Q: How can a small helical protein grip a site where greasy side chains lie among charged groups and exposed backbone? Any polar group it covers gives up water and needs a new partner. The target is an ester cyclase from Haloprofundus, and the design is an 89-residue minibinder.

Target: MTEMERQFRRIADDAWSKGDYSVLDETLADEYVSTHYQLEQSFRGIDEYRALIESYREAMPDLTVHIDELVVAGDCVTCRYRVTGTHEGTLRVRGMEIPPTGKSVETPGISIVRFDGDRCTEEYNSPHALGMMEQLGVIPGRADEMGEASA

Starting binder: PSVAEQLEATKELLKAARAYNAAKTDPSKLPAAKKAYKKAVKKYAKLPDNPSIAFAKQAIKKLDEEDDPWVYRLLMYRLRGRVRELEEQ

The two are predicted to dock like this:
């Protein structure tokens, strides 16, 4: 396991899945930028990225990131993942609020993270945010695709 | 409200929201499009709340406060999906 892979897994396992945000000071560069394409948002610096994680964990205290596939090439780590959680708190998306629904979600996503040495400098992230909202019942689902994923 | 009433209100909002968004680059069409949009929103707001309708109302309110293309696209996606659901009933 490379050092880059180890650092990436610390972010997923400790910060996202356990709420141990202290790892972010050891894994992220000061000018880290995470870009989320489906939400069309960027999170700049360690403080903003921590706030993003905190917001999701407030909505889903049991939030867990499952790494399904991870590839290291050059200065990049690429990851195919799933995020699971139970929607027990208020979820905030683009300034809108979704009150707790009690529903469980499984949201696939893909991320590419660039390193400088042992610190992440950039992330390009594509979580299936609309799929999550469909599972929560706040937007209509696509019957076949969502039915298979939810069942 | 009956399925027909819900379908009419949802279709009217979908059409008016699309026309209003398109009219933002055409000052001659903007006043009429905005008026039709406000009328459609008022009719839609009378529908009984459920999580999906409540979320759509938040998106509408957010769009009144600022022009956010992402929120607009989400609202359109939601409204188109709801029309399909209602037509299947």
């Amino acid at each position: 396991m490379t050092e880059m892979e180890r650092q990436f897994r610390r972010i997923a396992d400790d910060a996202w899945s356990k709420g141990d945000y202290s790892v972010l000071d050891e894994t992220l560069a000061d000018e880290y930028v995470s870009t989320h394409y489906q939400l069309e948002q960027s999170f700049r610096g360690i403080d903003e990225y921590r706030a993003l994680i905190e917001s999701y964990r407030e909505a889903m205290p049991d939030l867990t990131v499952h790494i399904d596939e991870l590839v290291v090439a050059g200065d990049c780590v690429t990851c195919r993942y799933r995020v699971t959680g139970t929607h027990e708190g208020t979820l905030r998306v683009r300034g809108m609020e979704i009150p707790p629904t009690g529903k469980s979600v499984e949201t696939p996503g893909i991320s590419i993270v660039r390193f400088d040495g042992d610190r992440c400098t950039e992330e390009y992230n594509s979580p299936h945010a609309l799929g999550m909202m469909e599972q929560l019942g706040v937007i209509p689902g696509r019957a076949d695709e969502m039915g298979e994923a939810s069942a | 409200p009956s399925v027909a009433e819900q379908l009419e209100a949802t279709k009217e909002l979908l059409k008016a929201a699309r026309a209003y968004n398109a009219a933002k680059t055409d000052p001659s069409k903007l006043p009429a499009a905005k008026k039709a949009y406000k009328k459609a929103v008022k009719k839609y707001a009378k529908l009984p709340d459920n999580p999906s309708i409540a979320f759509a109302k938040q998106a509408i309110k957010k769009l009144d406060e600022e022009d956010d293309p992402w929120v607009y696209r989400l609202l359109m996606y939601r409204l188109r999906g709801r029309v399909r659901e209602l037509e299947e009933q």

A: That takes matching both shape and chemistry. All structures and shifts in binding here are computed, not measured. Each step is compared with the baseline, the best design so far.

Q: Does D68Y/R73S/L74P raise binding?

A: It doesn't; predicted binding falls sharply, and no reliable pose emerges. The binder's loop residue Asp68 and helix 4 residue Arg73 give up salt bridges to target Arg94 and Glu40. Proline, replacing a leucine against target Met133, may also distort helix 4.

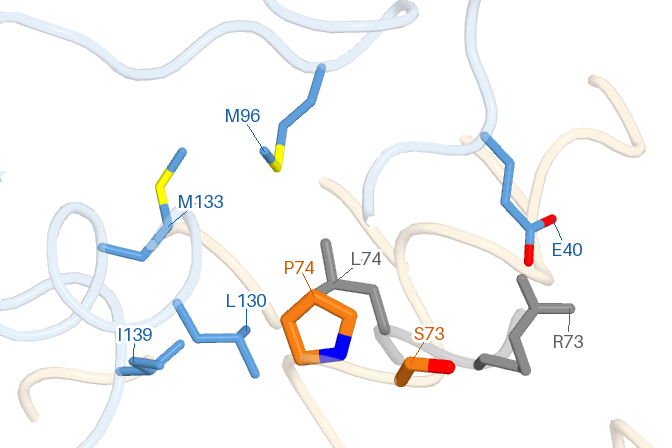
L74P and R73S near target Glu40 and Met133, with old side chains gray, new ones orange and target residues blue. Each close-up shows one of several predicted models, with close polar atoms joined by dashes; a bond that most other predictions lack is treated as absent in the text.

Q: Assume P51V/F55L/E85P is introduced. Is binding predicted to drop?

A: Yes, steeply, leaving the pose uncertain. Binder Phe55, on helix 3, normally rests against target Met96, Ile98 and Val138. Leucine may fill that patch poorly, while proline at 85 could strain helix 4.

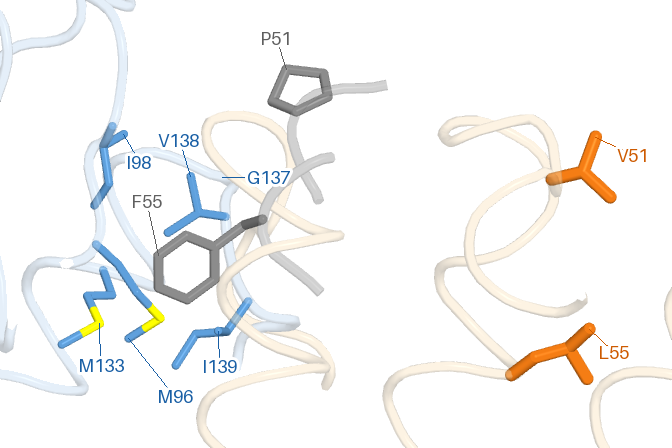
F55L and P51V, overlaid on the baseline pose, near target Met96, Ile98 and Val138.

Q: Is F55Y/Q58K/E85I neutral for binding?

A: No, it's predicted to be very detrimental, with no dependable pose. Tyrosine brings a hydroxyl to a greasy patch, and lysine replaces binder Gln58, which hydrogen-bonds from helix 3 to the backbone of target Glu97. Either could contribute.

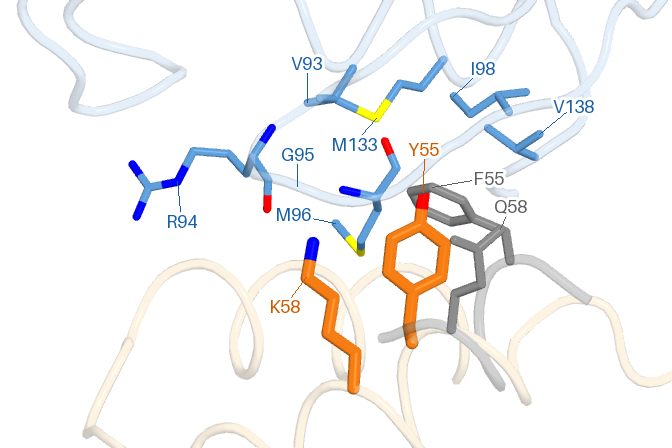
F55Y and Q58K, overlaid on the baseline pose, near target Met96 and Ile98.

Q: Say whether F55G/Q58H/R73A raises binding.

A: It doesn't; modelled binding is far weaker and the placement unclear. The binder loses its ring at 55, its glutamine at 58 and its charge opposite target Glu40 together.

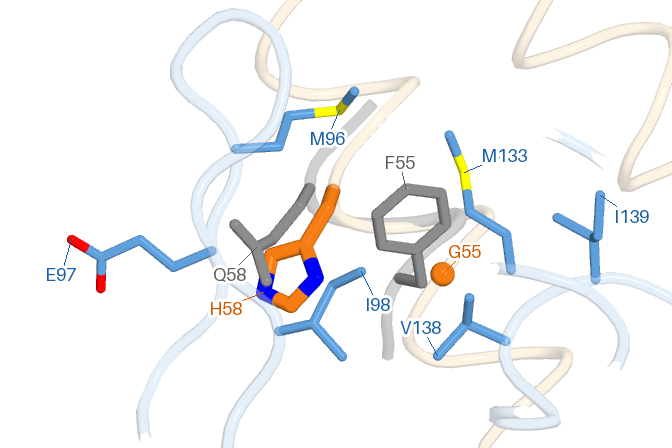
F55G and Q58H, overlaid on the baseline pose, near target Met96, Glu97 and Ile98.

Q: With K62Y/R73Y/E85Q, is binding expected to drop?

A: Yes, greatly, and no trustworthy pose remains. In the baseline, binder Lys62 only grazes the target and Glu85 lies against target Pro140. Losing the salt bridge from binder Arg73 is one plausible cause.

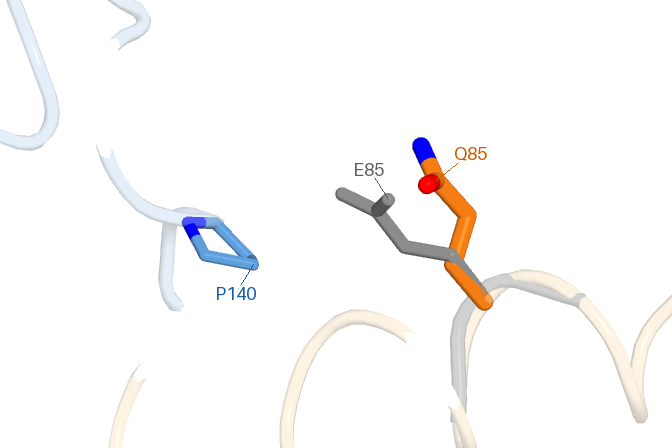
E85Q, overlaid on the baseline pose, beside target Pro140.

Q: Is W70F/E85S neutral?

A: No, it's predicted to be detrimental, with the pose unresolved. Binder Trp70, on helix 4, touches target Leu39, Glu40, Val93, Arg94 and Met133 and hydrogen-bonds to the backbone of target Gln38. Phenylalanine is smaller and lacks the ring NH, which may explain the loss.

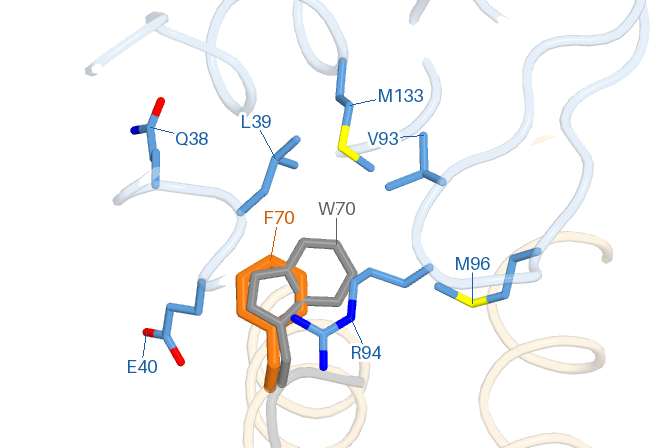
W70F among target Gln38, Leu39, Val93 and Arg94.

Q: Does L74F/E85F raise binding?

A: It doesn't; predicted binding is flat, so the baseline stays. Binder Phe74 keeps target Met133 and adds Leu130 and Ile139, while binder position 85 trades target Pro140 for Glu145. Binder Val71 leaves target Met96, so gains and losses may cancel.

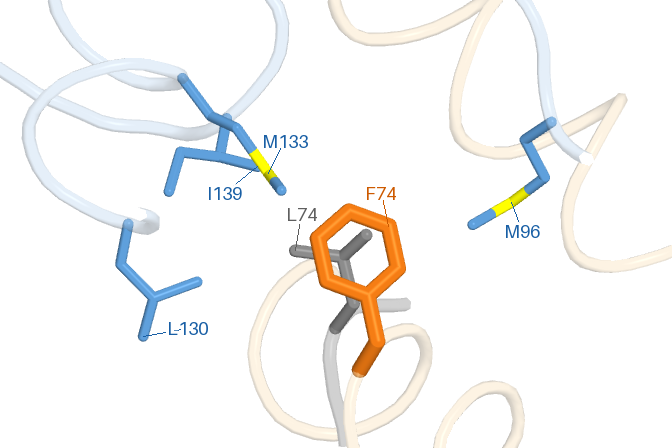
L74F near target Leu130, Met133 and Ile139.

Q: Suppose F55Q/W70L goes in. Is binding predicted to drop?

A: Yes, severely, with no convincing placement. Two broad binder rings give way to a polar amide and a smaller aliphatic group, probably covering the target's nonpolar surface less well.

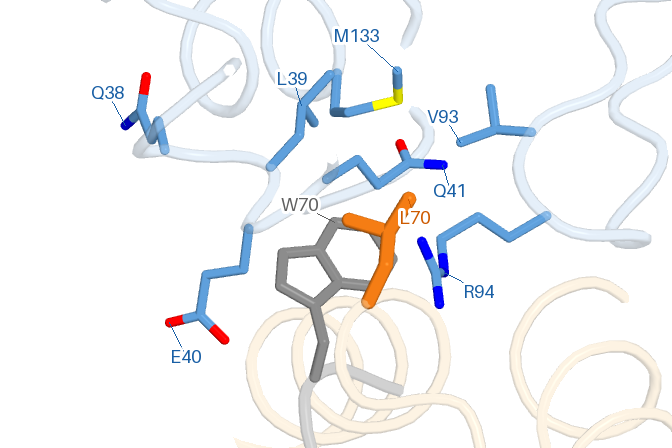
W70L near target Gln38, Leu39 and Val93.

Q: Is F55L/G81I neutral as far as binding goes?

A: No, computed binding weakens and the pose is doubtful. Leucine may again be a poor substitute for the ring, or isoleucine may crowd target Pro140, which binder Gly81 just brushes from helix 4.

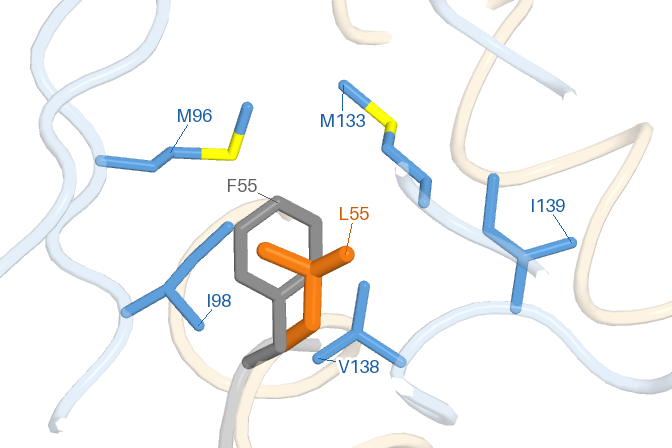
F55L near target Met96, Ile98 and Val138.

Q: Say whether P51V/S52A raises binding.

A: It does in the prediction, and this becomes the baseline. On helix 3, binder Val51 reaches target Thr101, whereas proline only skimmed target Gly137 and Val138. Binder Ala52 stays against target Val138 without serine's hydrogen bond to its backbone. Better nonpolar packing or a steadier helix could be responsible.

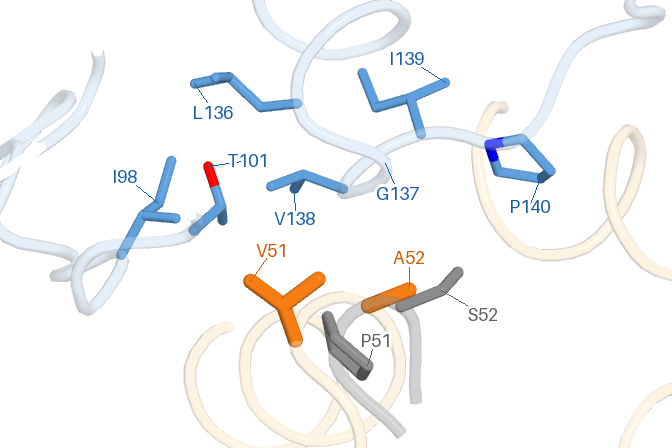
S52A and P51V near target Thr101, Gly137 and Val138.

Q: Assume F55P/D68L/Y77F is added. Is binding expected to fall?

A: Yes, a long way, and the binder finds no reliable position. Proline removes the ring at 55 and may bend helix 3. The other changes remove the charge paired with target Arg94 and the hydroxyl bonded to target Glu134.

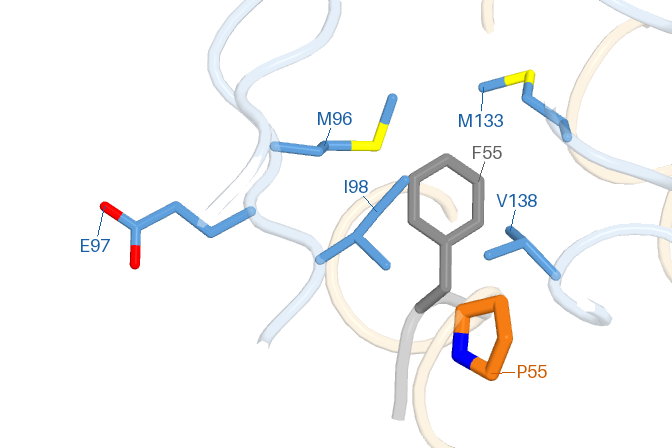
F55P, overlaid on the baseline pose, near target Met96, Ile98 and Val138.

Q: Is Q58I/R84V neutral?

A: No, it's predicted to be harmful. Binder Ile58 still touches target Met96 and Glu97, but its side chain cannot hydrogen-bond to the backbone, and binder Ala52 slips off target Val138. These losses seem to outweigh removing binder Arg84 from beside the like-charged target Arg142.

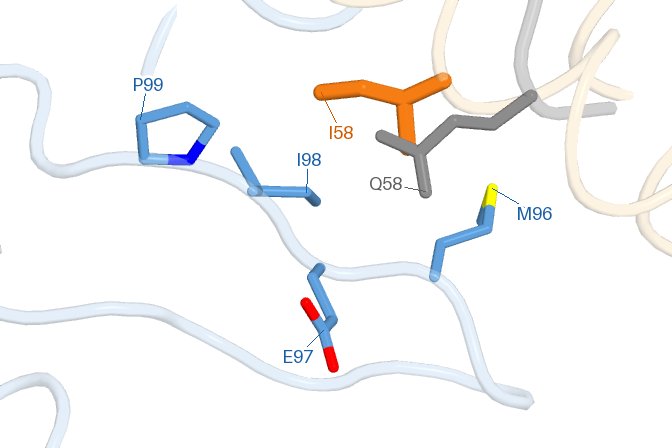
Q58I beside target Met96 and Glu97.

Q: Does T10V/I60L/R78V raise binding?

A: It does, as modelled, and all three carry forward. On helix 4, binder Val78 meets target Val138, where arginine met Pro140. Binder Val51 also gains target Val138, and binder Tyr77 gains target Leu130. Binder positions 10 and 60 make no lasting target contact but might help the fold, so the credit can't be assigned.

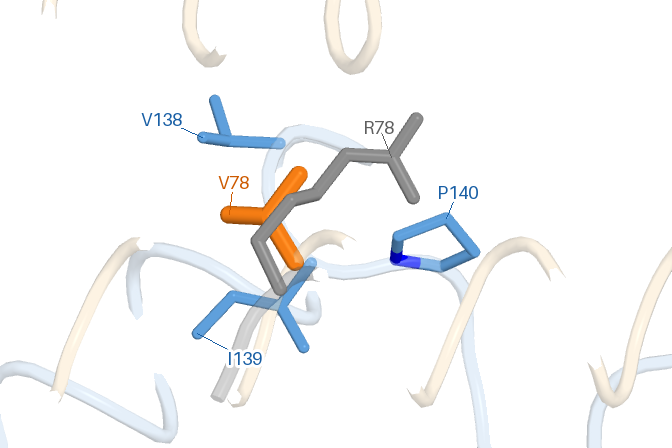
R78V near target Val138, Ile139 and Pro140.

Q: With A52S/L74H/E88Q, is binding predicted to drop?

A: No, it's predicted to stay level, and the baseline holds. Binder Ser52 regains the hydrogen bond to target Val138, while binder His74 keeps target Met133 but loses Ile139, perhaps an even trade. Binder position 88 stays off the interface.

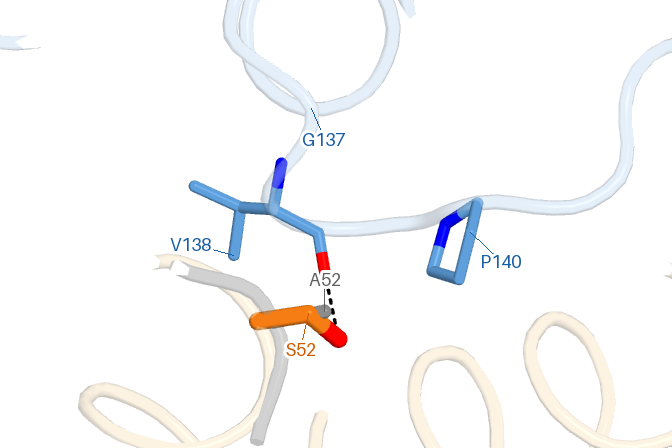
A52S near target Gly137, Val138 and Pro140.

Q: Is N21Q/R82L neutral?

A: No, it's predicted to be beneficial, and both changes join the baseline. Binder Leu82, on helix 4, settles against target Pro140, which arginine hardly reached. Leucine plausibly suits that nonpolar ring, though an indirect effect of binder Gln21, away on helix 1, can't be excluded.

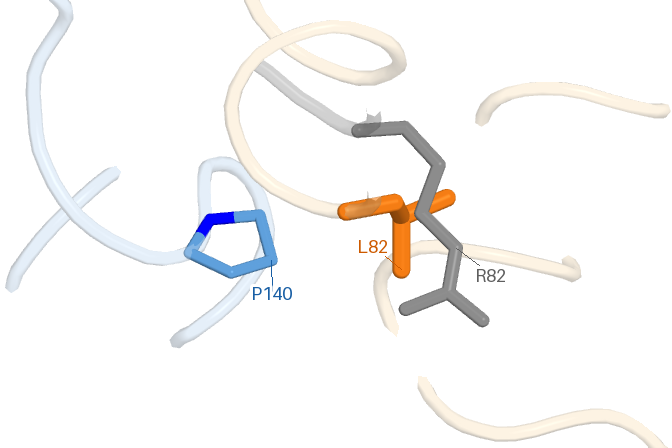
R82L beside target Pro140.

Q: Say whether Y77Q/R84P raises binding.

A: It doesn't; computed binding is about the same, and neither is kept. Binder Gln77 only grazes target Leu130 and Ile139, which tyrosine covered, and binder Pro84 has no steady partner. The contacts don't explain why this is tolerated.

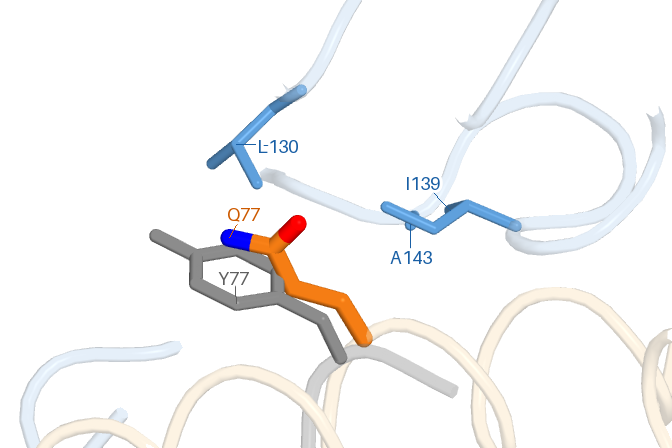
Y77Q near target Leu130 and Ile139.

Q: Suppose F55Y/Q58Y is introduced. Is binding predicted to drop?

A: Yes, sharply, although both tyrosines hydrogen-bond to the backbone of target Glu97. Binder positions 55, 52 and 77 lose target Met133, Val138 and Ile139 respectively. The added bulk may unseat the surrounding packing.

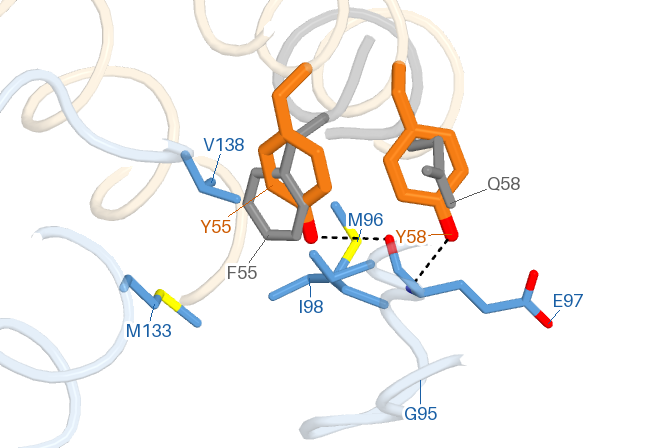
F55Y and Q58Y near target Met96, Glu97 and Met133.

Q: Is F55H/Q58S/W70Y neutral?

A: No, it's predicted to be strongly detrimental. Each new side chain hydrogen-bonds to target backbone, but binder His55 loses target Met96 and Met133, binder Ser58 loses its packing, and binder Tyr70 loses target Val93. Those bonds apparently can't replace nonpolar coverage.

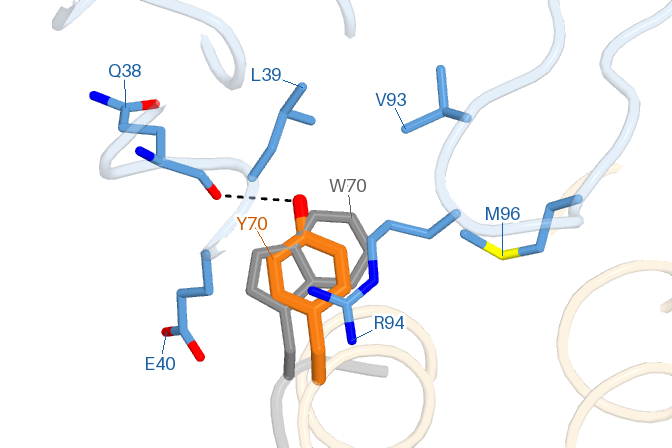
W70Y near target Gln38, Leu39 and Val93.

Q: Does A52S/L82I raise binding?

A: It doesn't; predicted binding is flat, and the baseline stays. Binder Ser52 still touches target Val138 and Pro140, and binder Ile82 covers that proline much as leucine does. Binder Val78 loses target Val138 at no evident cost.

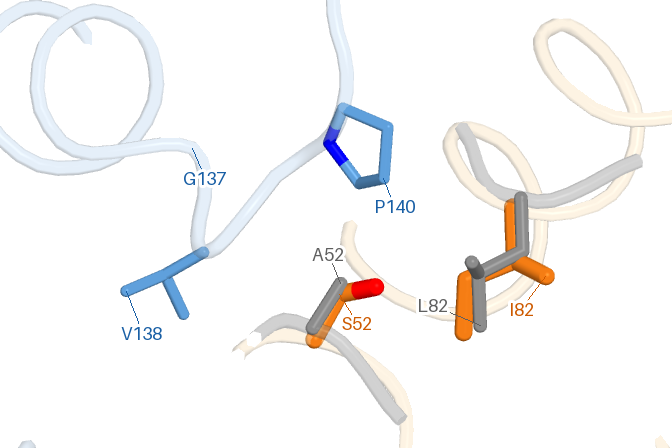
A52S and L82I near target Val138 and Pro140.

Q: Which design is best overall?

A: The one carrying T10V/N21Q/P51V/S52A/I60L/R78V/R82L. It is predicted to bind far better than the start, with a confidently modelled interface.

Final binder: PSVAEQLEAVKELLKAARAYQAAKTDPSKLPAAKKAYKKAVKKYAKLPDNVAIAFAKQALKKLDEEDDPWVYRLLMYVLRGLVRELEEQ

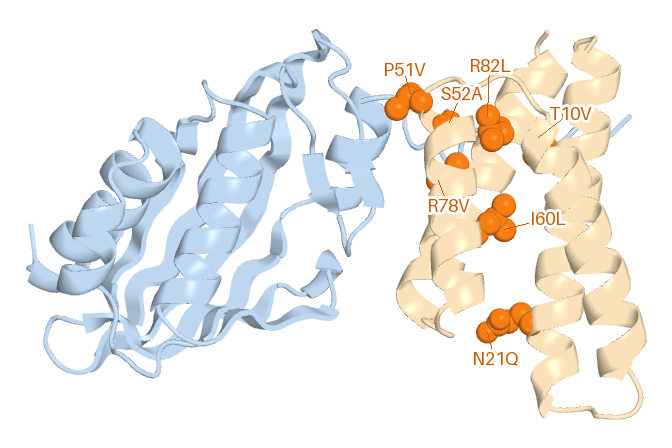
The final complex, with the target pale blue, the binder pale orange and side chains that differ from the start as orange spheres.

Q: What does this target want from a binder?

A: The predictions favor an interface built on helices 3 and 4 around two rings: binder Phe55 against target Met96, Ile98, Met133 and Val138, and binder Trp70 against target Leu39 and Val93, bonded to the backbone of Gln38. They also favor keeping binder Gln58 for the backbone of target Glu97, and binder Asp68 and Arg73 opposite target Arg94 and Glu40. Every step altering any of these five binder residues fares worse, though none is changed alone.

Along target Gly137 to Pro140, the favored side chains are nonpolar and modest in size: valine at binder 51 and 78, alanine at 52 (serine is tolerated), and leucine or isoleucine at 82. Binder positions 74 and 77 appear more forgiving. The predictions argue against shrinking either ring, making position 55 polar, dropping the salt bridges, or putting proline in the middle of the interface.